# Nanobody variants against a Micrococcaceae DUF222 domain-containing protein

Target, a DUF222 domain-containing protein from Micrococcaceae: MDIEKLWDRLEPETRQWLLDNPGCRILPRAVVAAITKATGAQLEQDRHGETVLSPSDCDFIRTAAHLQDAHSHKSP

Starting nanobody, numbered sequentially rather than by an antibody scheme: QWQLVESGGGLVQAGGSLRLSCTASGFTISTYTMGWYRQTAGNEREWVAFIERDGYTFYADSVEGRFTISRDNAKNTVYLQMNSLKPEDTAVYYCAAIRLDDSLYRLIVYWGQGTPVTVSS

Computed backbone of the complex, before any changes:
Amino acid sequence: MDIEKLWDRLEPETRQWLLDNPGCRILPRAVVAAITKATGAQLEQDRHGETVLSPSDCDFIRTAAHLQDAHSHKSP
Amino acid sequence: QWQLVESGGGLVQAGGSLRLSCTASGFTISTYTMGWYRQTAGNEREWVAFIERDGYTFYADSVEGRFTISRDNAKNTVYLQMNSLKPEDTAVYYCAAIRLDDSLYRLIVYWGQGTPVTVSS
Repeated sequence: MDIEKLWDRLEPETRQWLLDNPGCRILPRAVVAAITKATGAQLEQDRHGETVLSPSDCDFIRTAAHLQDAHSHKSP
Repeated sequence: QWQLVESGGGLVQAGGSLRLSCTASGFTISTYTMGWYRQTAGNEREWVAFIERDGYTFYADSVEGRFTISRDNAKNTVYLQMNSLKPEDTAVYYCAAIRLDDSLYRLIVYWGQGTPVTVSS
């Protein structure tokens, strides 16, 4: 999965969940369904039937979370 | 209205066990993915475990084999059995409920207030 390419098509609540949970590599089925419904993408599952974010997906989300924090707070 | 209330936290020595409970009111957990998260001061909240509505479970690598999530829909309660505790498990533990709203295609997320767990060495 390439979450960066899907990012702008996600619902705000889905993006916010991902931003709030950057360490969660395994996506709950409700989150997978939210992404699929919003984007039409079929997300790959691993050999255990789990949808797992790649390291690059996790890095993208962490960067986006940092940028959100910078915009949400006044800098010291 | 809705509430998730965690309990069972406390002080325990390394190698010990605790069982956390989280009871929902104002909604029924039967259609929700239930989860446990934890957070230390100044750090991001991290995922610990999920249990899906059909009972399928997922665990973070750091807790797999030591923690067990379970649900009792009749009691509207989710549990986290924590065995072989380490000082690194010290955190505030939060219960969460997550579901996709089928009419709006939006995630619904509820969080509890948290229960602190301290594991002493």

All structures and binding effects described here were predicted by computation, not measured.

## CDR2 and CDR3 at the target surface

The first design combined E52D and Y105T, and its predicted complex was far looser than the starting one. Binder E52, in CDR2, had rested against target R29 and hydrogen-bonded to its backbone, while Y105, in CDR3, had lain against target K37. The variant could not be placed reliably. Aspartate keeps the charge of glutamate but is one carbon shorter, so it may have fallen short of that backbone.

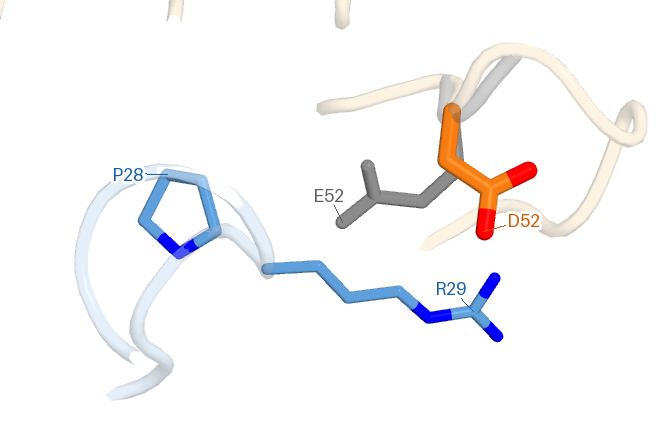
E52D on the earlier pose, with the old side chain in gray, the new one in orange, and target P28 and R29 in blue. Here and below, any dashes link polar atoms that lie close in one sampled model; the description keeps to bonds found in a majority of the models.

The pairing of E52L with Y105L deserved a look because it was predicted to impair binding severely. No dependable pose emerged. Leucine has no side-chain group to replace the hydrogen bond to target R29, and it offers target K37 less surface than a tyrosine ring does. Either loss could have mattered.

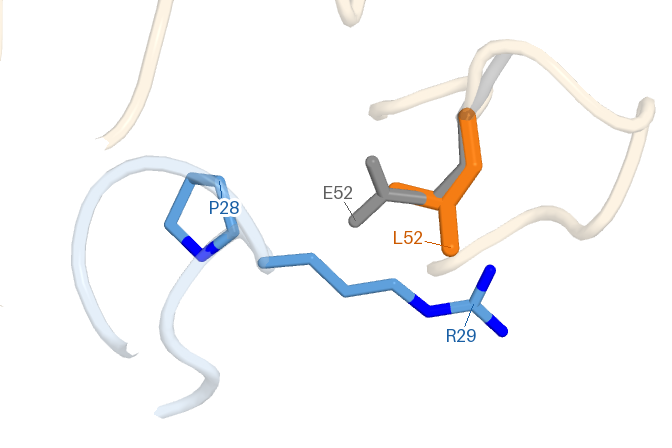
E52L overlaid on the earlier pose, beside target P28 and R29.

With F50S and Y105H in place, the nanobody was expected to bind far worse than the start. Binder F50 had covered target W17, C24 and P28, a nonpolar patch well suited to a phenyl ring. Small, polar serine would probably leave that patch uncovered, although the variant's placement was uncertain and H105 may have contributed.

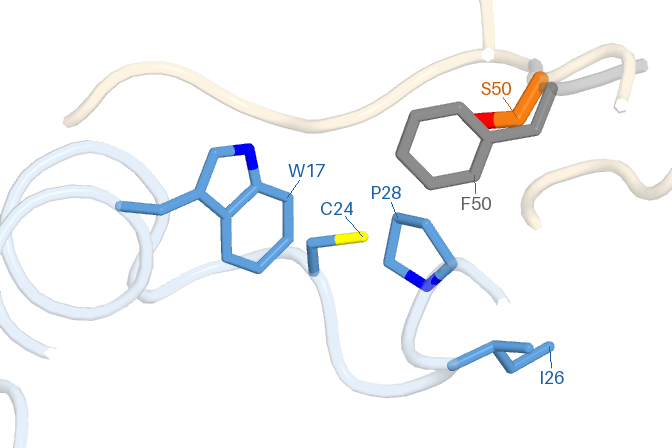
F50S with target W17, C24, I26 and P28.

The complex bearing E52V and I98W was computed to be much looser, so the start remained the best design so far. Valine cannot reproduce the hydrogen bond from binder E52, and tryptophan added bulk where I98 had met target W17. Without a trustworthy pose, contacts could not show which mutation was responsible.

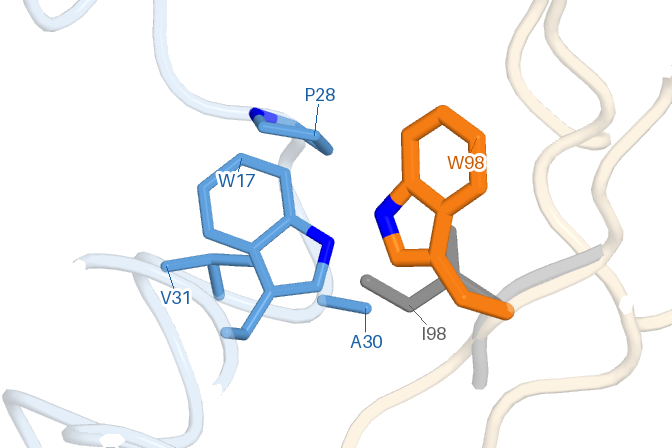
I98W on the earlier pose, among target W17, P28, A30 and V31.

R53D with Y105T merited attention because it improved predicted binding, and both mutations were carried forward. Binder T105 lay against target E11, whereas the tyrosine had met K37, and binder L100 gained contact with target A30. Position 53 had no steady partner before or after. Replacing a positive charge with a negative one may have suited a loop facing target R29, but neither mutation was tested alone. Since Y105T was tolerated here, E52D became the likelier cause of the first design's loss.

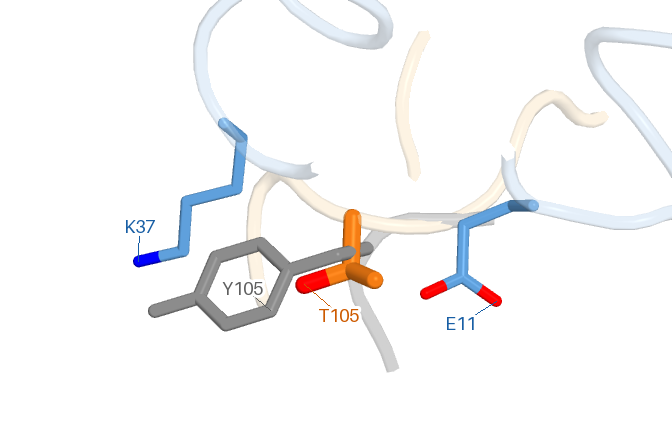
Y105T with target E11 and K37.

## The target's I26 loop and neighboring helices

Once F58Y and I98Y were added, the modelled nanobody bound worse than the best design so far. Binder Y58 still met target I26 and E50, and Y98 still met target W17. Elsewhere, binder T105 moved from target E11 to K37, and L107 lost target E13. Hydroxyl groups can be costly to bury against nonpolar surfaces, but the unchanged partners of the mutated residues gave no clear explanation.

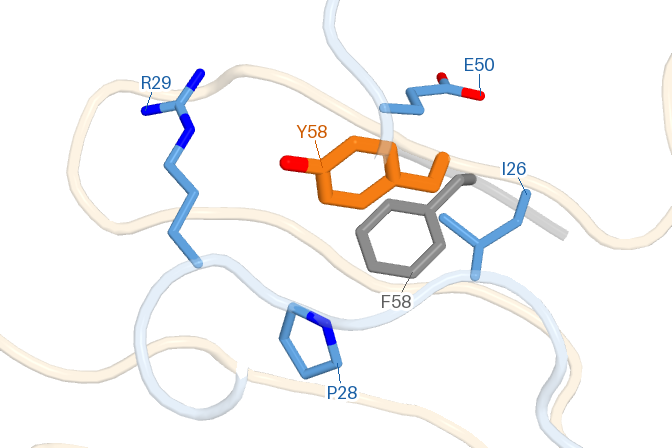
F58Y beside target I26, P28, R29 and E50.

The design carrying Y56T and L107R formed a far looser predicted complex, with no reliable pose. Binder Y56 had leaned on target E50, while L107 had nestled between the target helices, touching E13, T14, W17, A30, V31 and A34. A long, charged arginine would probably fit poorly in this largely nonpolar site. Removing the ring at position 56 may have added to the damage.

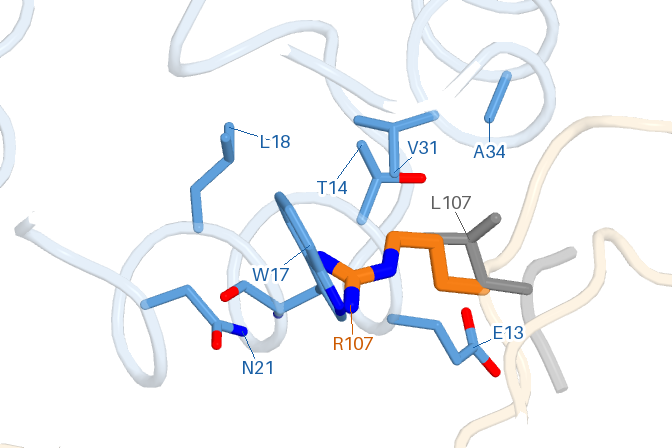
L107R on the earlier pose, near target E13, T14, W17, V31 and A34.

L100G with V109I was instructive because it weakened predicted binding. Binder L100 had covered target A30, A33 and A34, whereas glycine only grazed A30. Binder I109 made fuller contact with target W17 than valine had, but L107 lost target E13. An alanine-rich helix face has little relief of its own, so it probably needed a substantial binder side chain across it.

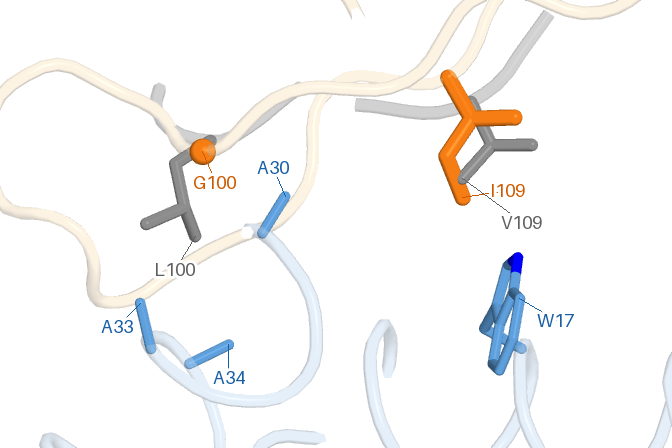
L100G and V109I with target W17, A30, A33 and A34.

With F58Y and L104V, the nanobody was predicted to bind about as well as the best design so far, and neither mutation was kept. Binder Y58 retained target I26 but lost E50. The faint contact of binder L104 with target K37 disappeared, while L100 and T105 both reached that lysine. These small exchanges may have balanced out, which suggested that I98Y had been the costlier half of the earlier tyrosine pair.

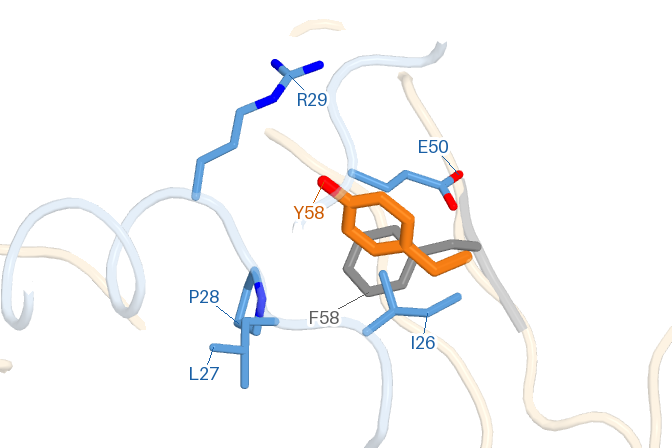
F58Y with target I26, L27, P28, R29 and E50.

The complex containing E52R and L100Y was modelled as much looser and had no well-defined arrangement. Arginine replaced a hydrogen-bond acceptor with a positive charge beside target R29, where repulsion was plausible. Tyrosine also brought a hydroxyl to the position facing target A30, A33 and A34, so the cause remained ambiguous.

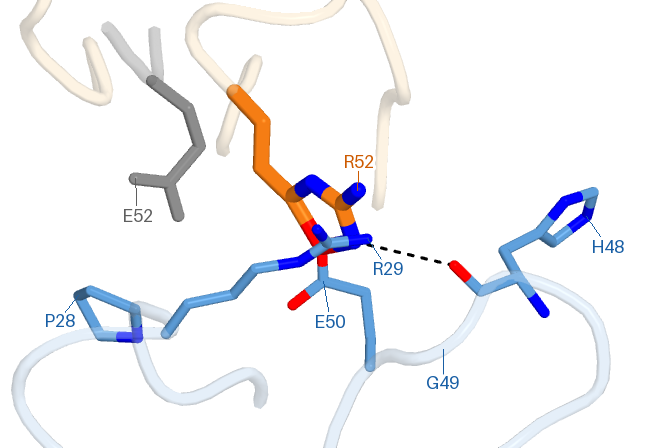
E52R near target P28, R29, H48, G49 and E50.

## CDR3 between target W17 and A34

I98W with L100F was worth examining because it greatly improved predicted binding, giving a new best design so far. Whereas I98 had met only target W17, W98 also reached P28, A30 and V31. Binder F100 kept target A30 and A34, released A33, and added T14 and V31. Together, the larger rings appeared to fill the space between the helices more completely.

The pose shifted as well. Binder E52 gained a salt bridge to target R29, S103 a backbone hydrogen bond to target K37, and L104 contact with target A33. Binder F58 lost target E50, and R106 lost its packing and salt bridge with target E13. The accommodation of W98 here pointed to E52V as the likelier problem when those mutations were paired.

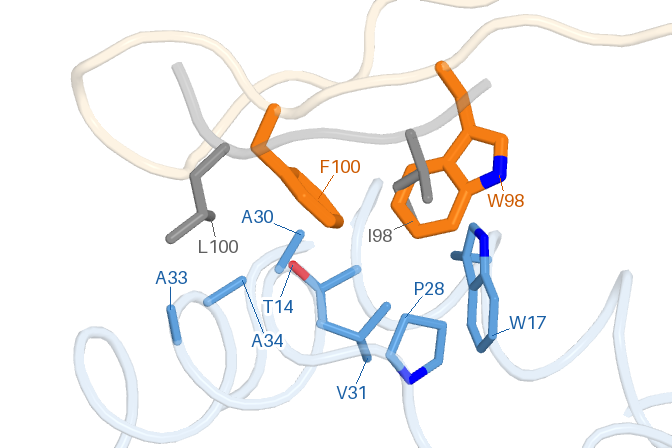
I98W and L100F among target T14, W17, P28, A30, V31, A33 and A34.

With W98Y and R106M introduced, the nanobody was expected to bind far worse, and its placement became uncertain. Tyrosine offered a smaller ring and a hydroxyl where tryptophan had spanned target W17, P28, A30 and V31. Binder R106 had only brushed target E13, which made position 98 the more obvious suspect, although the lost positive charge could also have mattered.

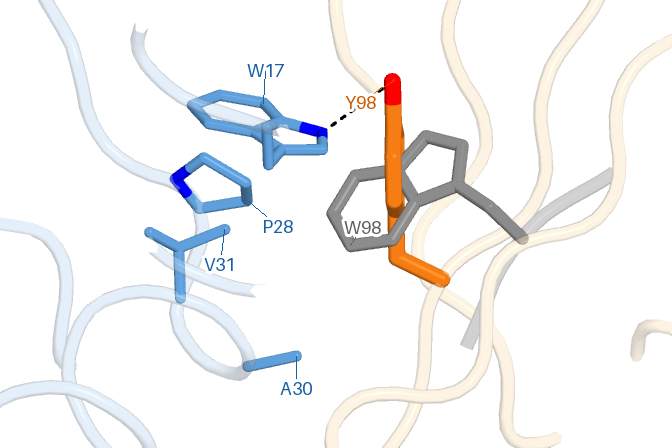
W98Y with target W17, P28, A30 and V31.

The complex bearing W98I and T105G was predicted to be looser than that of the best design so far. Binder I98 kept target W17 and A30 but lost P28 and V31. Binder T105 had rested on target E11, whereas glycine merely skimmed E11 and K37. In the shifted pose, binder F100 traded target T14 for A33 and K37, and D102 formed a salt bridge with that lysine. Target R29 lost its salt bridge to binder E52 and its contact with Y56. Poorer packing and a more flexible loop were both possible causes.

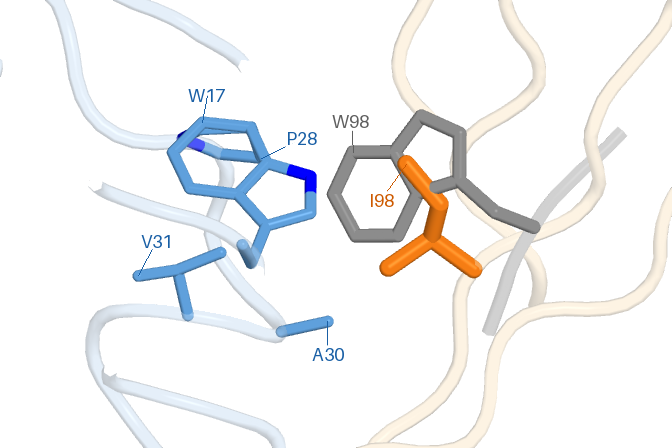
W98I beside target W17, P28, A30 and V31.

F100Y with L107R was of interest because it sharply impaired computed binding, leaving no credible pose. Binder F100 had lain across target T14, A30, V31 and A34. Binder L107 had touched target E13 and W17, with a backbone hydrogen bond to E13. Both mutations added polarity, and each had already appeared in a design predicted to be much weaker. This suggested a preference for nonpolar side chains, although neither mutation was isolated.

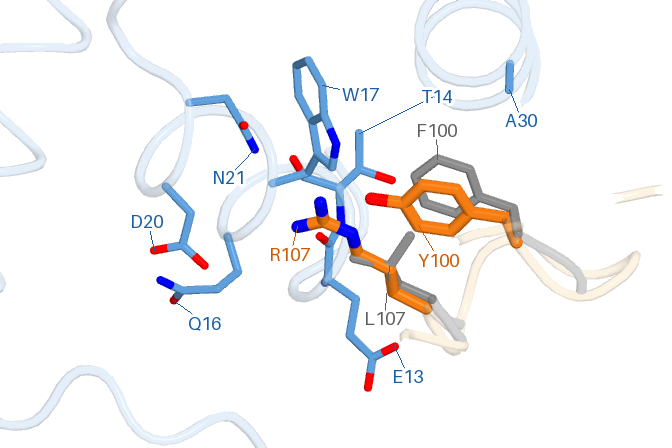
F100Y and L107R on the earlier pose, near target E13, T14, W17, D20 and A30.

## The patch around target W17 and P28

With W98L and R99L in place, the nanobody was predicted to bind better, and both mutations were retained. Binder L98 held target W17 and P28 but gave up A30 and V31. Binder L99 lightly touched target A30, whereas arginine had lacked a steady partner. The pose moved, and binder framework residue Y37 gained a hydrogen bond to target W17.

Other changes looked less favorable. Binder E52 lost its salt bridge to target R29 and pressed against the like-charged target E50, while Y56 lost its contact with that arginine and its hydrogen bond to that glutamate. The contacts therefore did not fully explain the gain, and neither leucine could be credited alone.

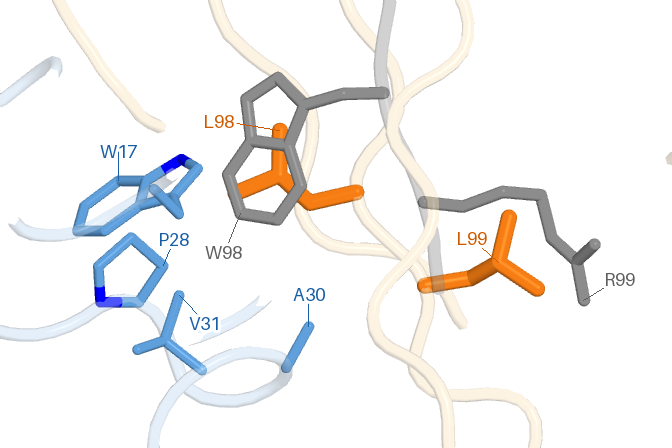
W98L and R99L with target W17, P28, A30 and V31.

The design with E52D and L98I gave a far looser predicted complex that could not be positioned with confidence. Shortening binder E52 again put the hydrogen bond to the target R29 backbone at risk. Isoleucine branches closer to the main chain than leucine and may also have fitted differently against target W17 and P28.

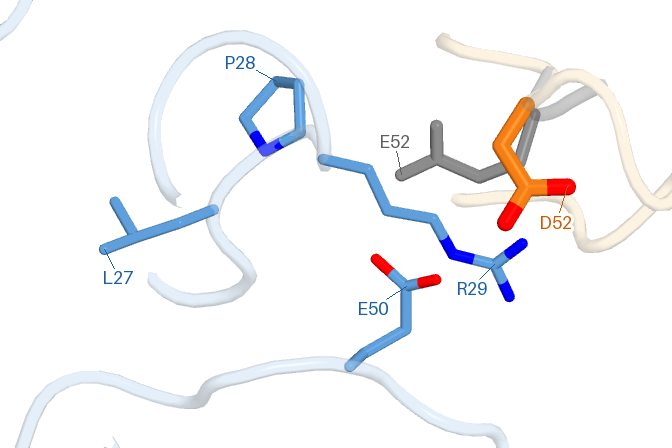
E52D on the earlier pose, beside target L27, P28, R29 and E50.

F58Y with L98Y warranted a look because it greatly reduced predicted binding, and no reliable pose was found. Binder F58 had covered target I26 and P28, and L98 had met target W17 and P28. F58Y had earlier appeared in a neutral design, whereas every design containing Y98 lost ground. Tyrosine at position 98 was thus the likelier cause, perhaps because its hydroxyl lacked a partner.

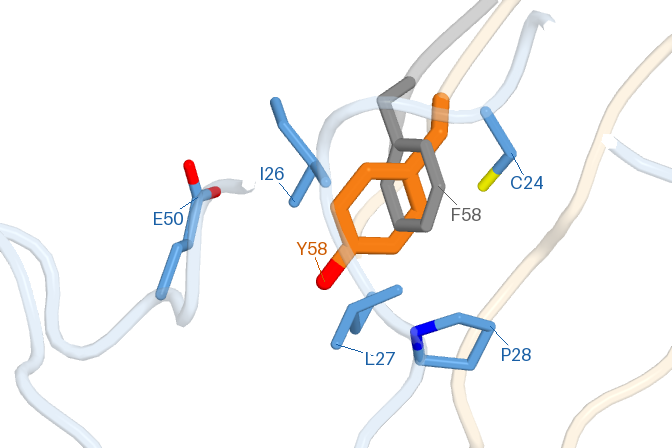
F58Y among target C24, I26, L27, P28 and E50.

## The interface as a whole

The best design overall carried R53D, I98L, R99L, L100F and Y105T, and was predicted to bind far better than the start, in a confidently modelled pose.

Its sequence was: QWQLVESGGGLVQAGGSLRLSCTASGFTISTYTMGWYRQTAGNEREWVAFIEDDGYTFYADSVEGRFTISRDNAKNTVYLQMNSLKPEDTAVYYCAALLFDDSLTRLIVYWGQGTPVTVSS

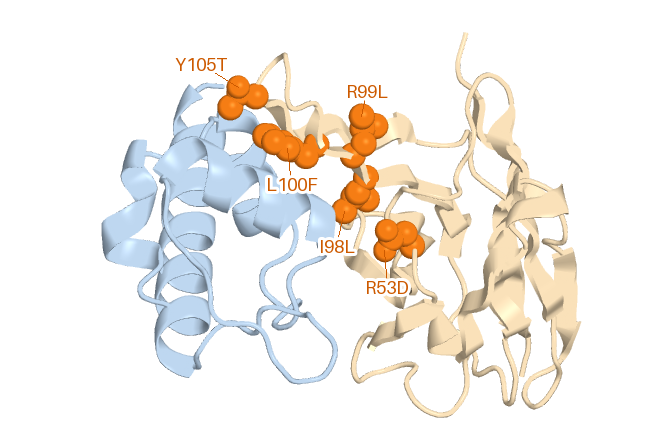
The final complex, with the target in pale blue, the binder in pale orange, and side chains that differ from the start as orange spheres.

The predictions favored a nonpolar center. Binder F50 and L98 covered target W17 and P28, F58 met target I26 and P28, and L107 joined target W17 to A30 and V31. Binder F100 lay along the target helix from A30 to K37. The leading designs paired that phenylalanine with leucine or tryptophan at position 98, so fit seemed to matter more there than size. From the framework, Y37 hydrogen-bonded to target W17 and N21, and W47 rested on target G23 and C24.

Around this center, the models favored complementary polar groups. Binder E52 reached the backbone of target R29, and every design that replaced it was predicted to be far weaker, although each carried another mutation. Binder D53 and D54 formed salt bridges with target R29, D102 with target K37, and R106 with target E13.

With the caution that all mutations came in pairs, the predictions argued against serine at binder position 50, tyrosine at 98, glycine or tyrosine at 100, and arginine at 107. They favored keeping glutamate at 52 and placing well-fitted hydrophobic side chains at 50, 98, 100 and 107.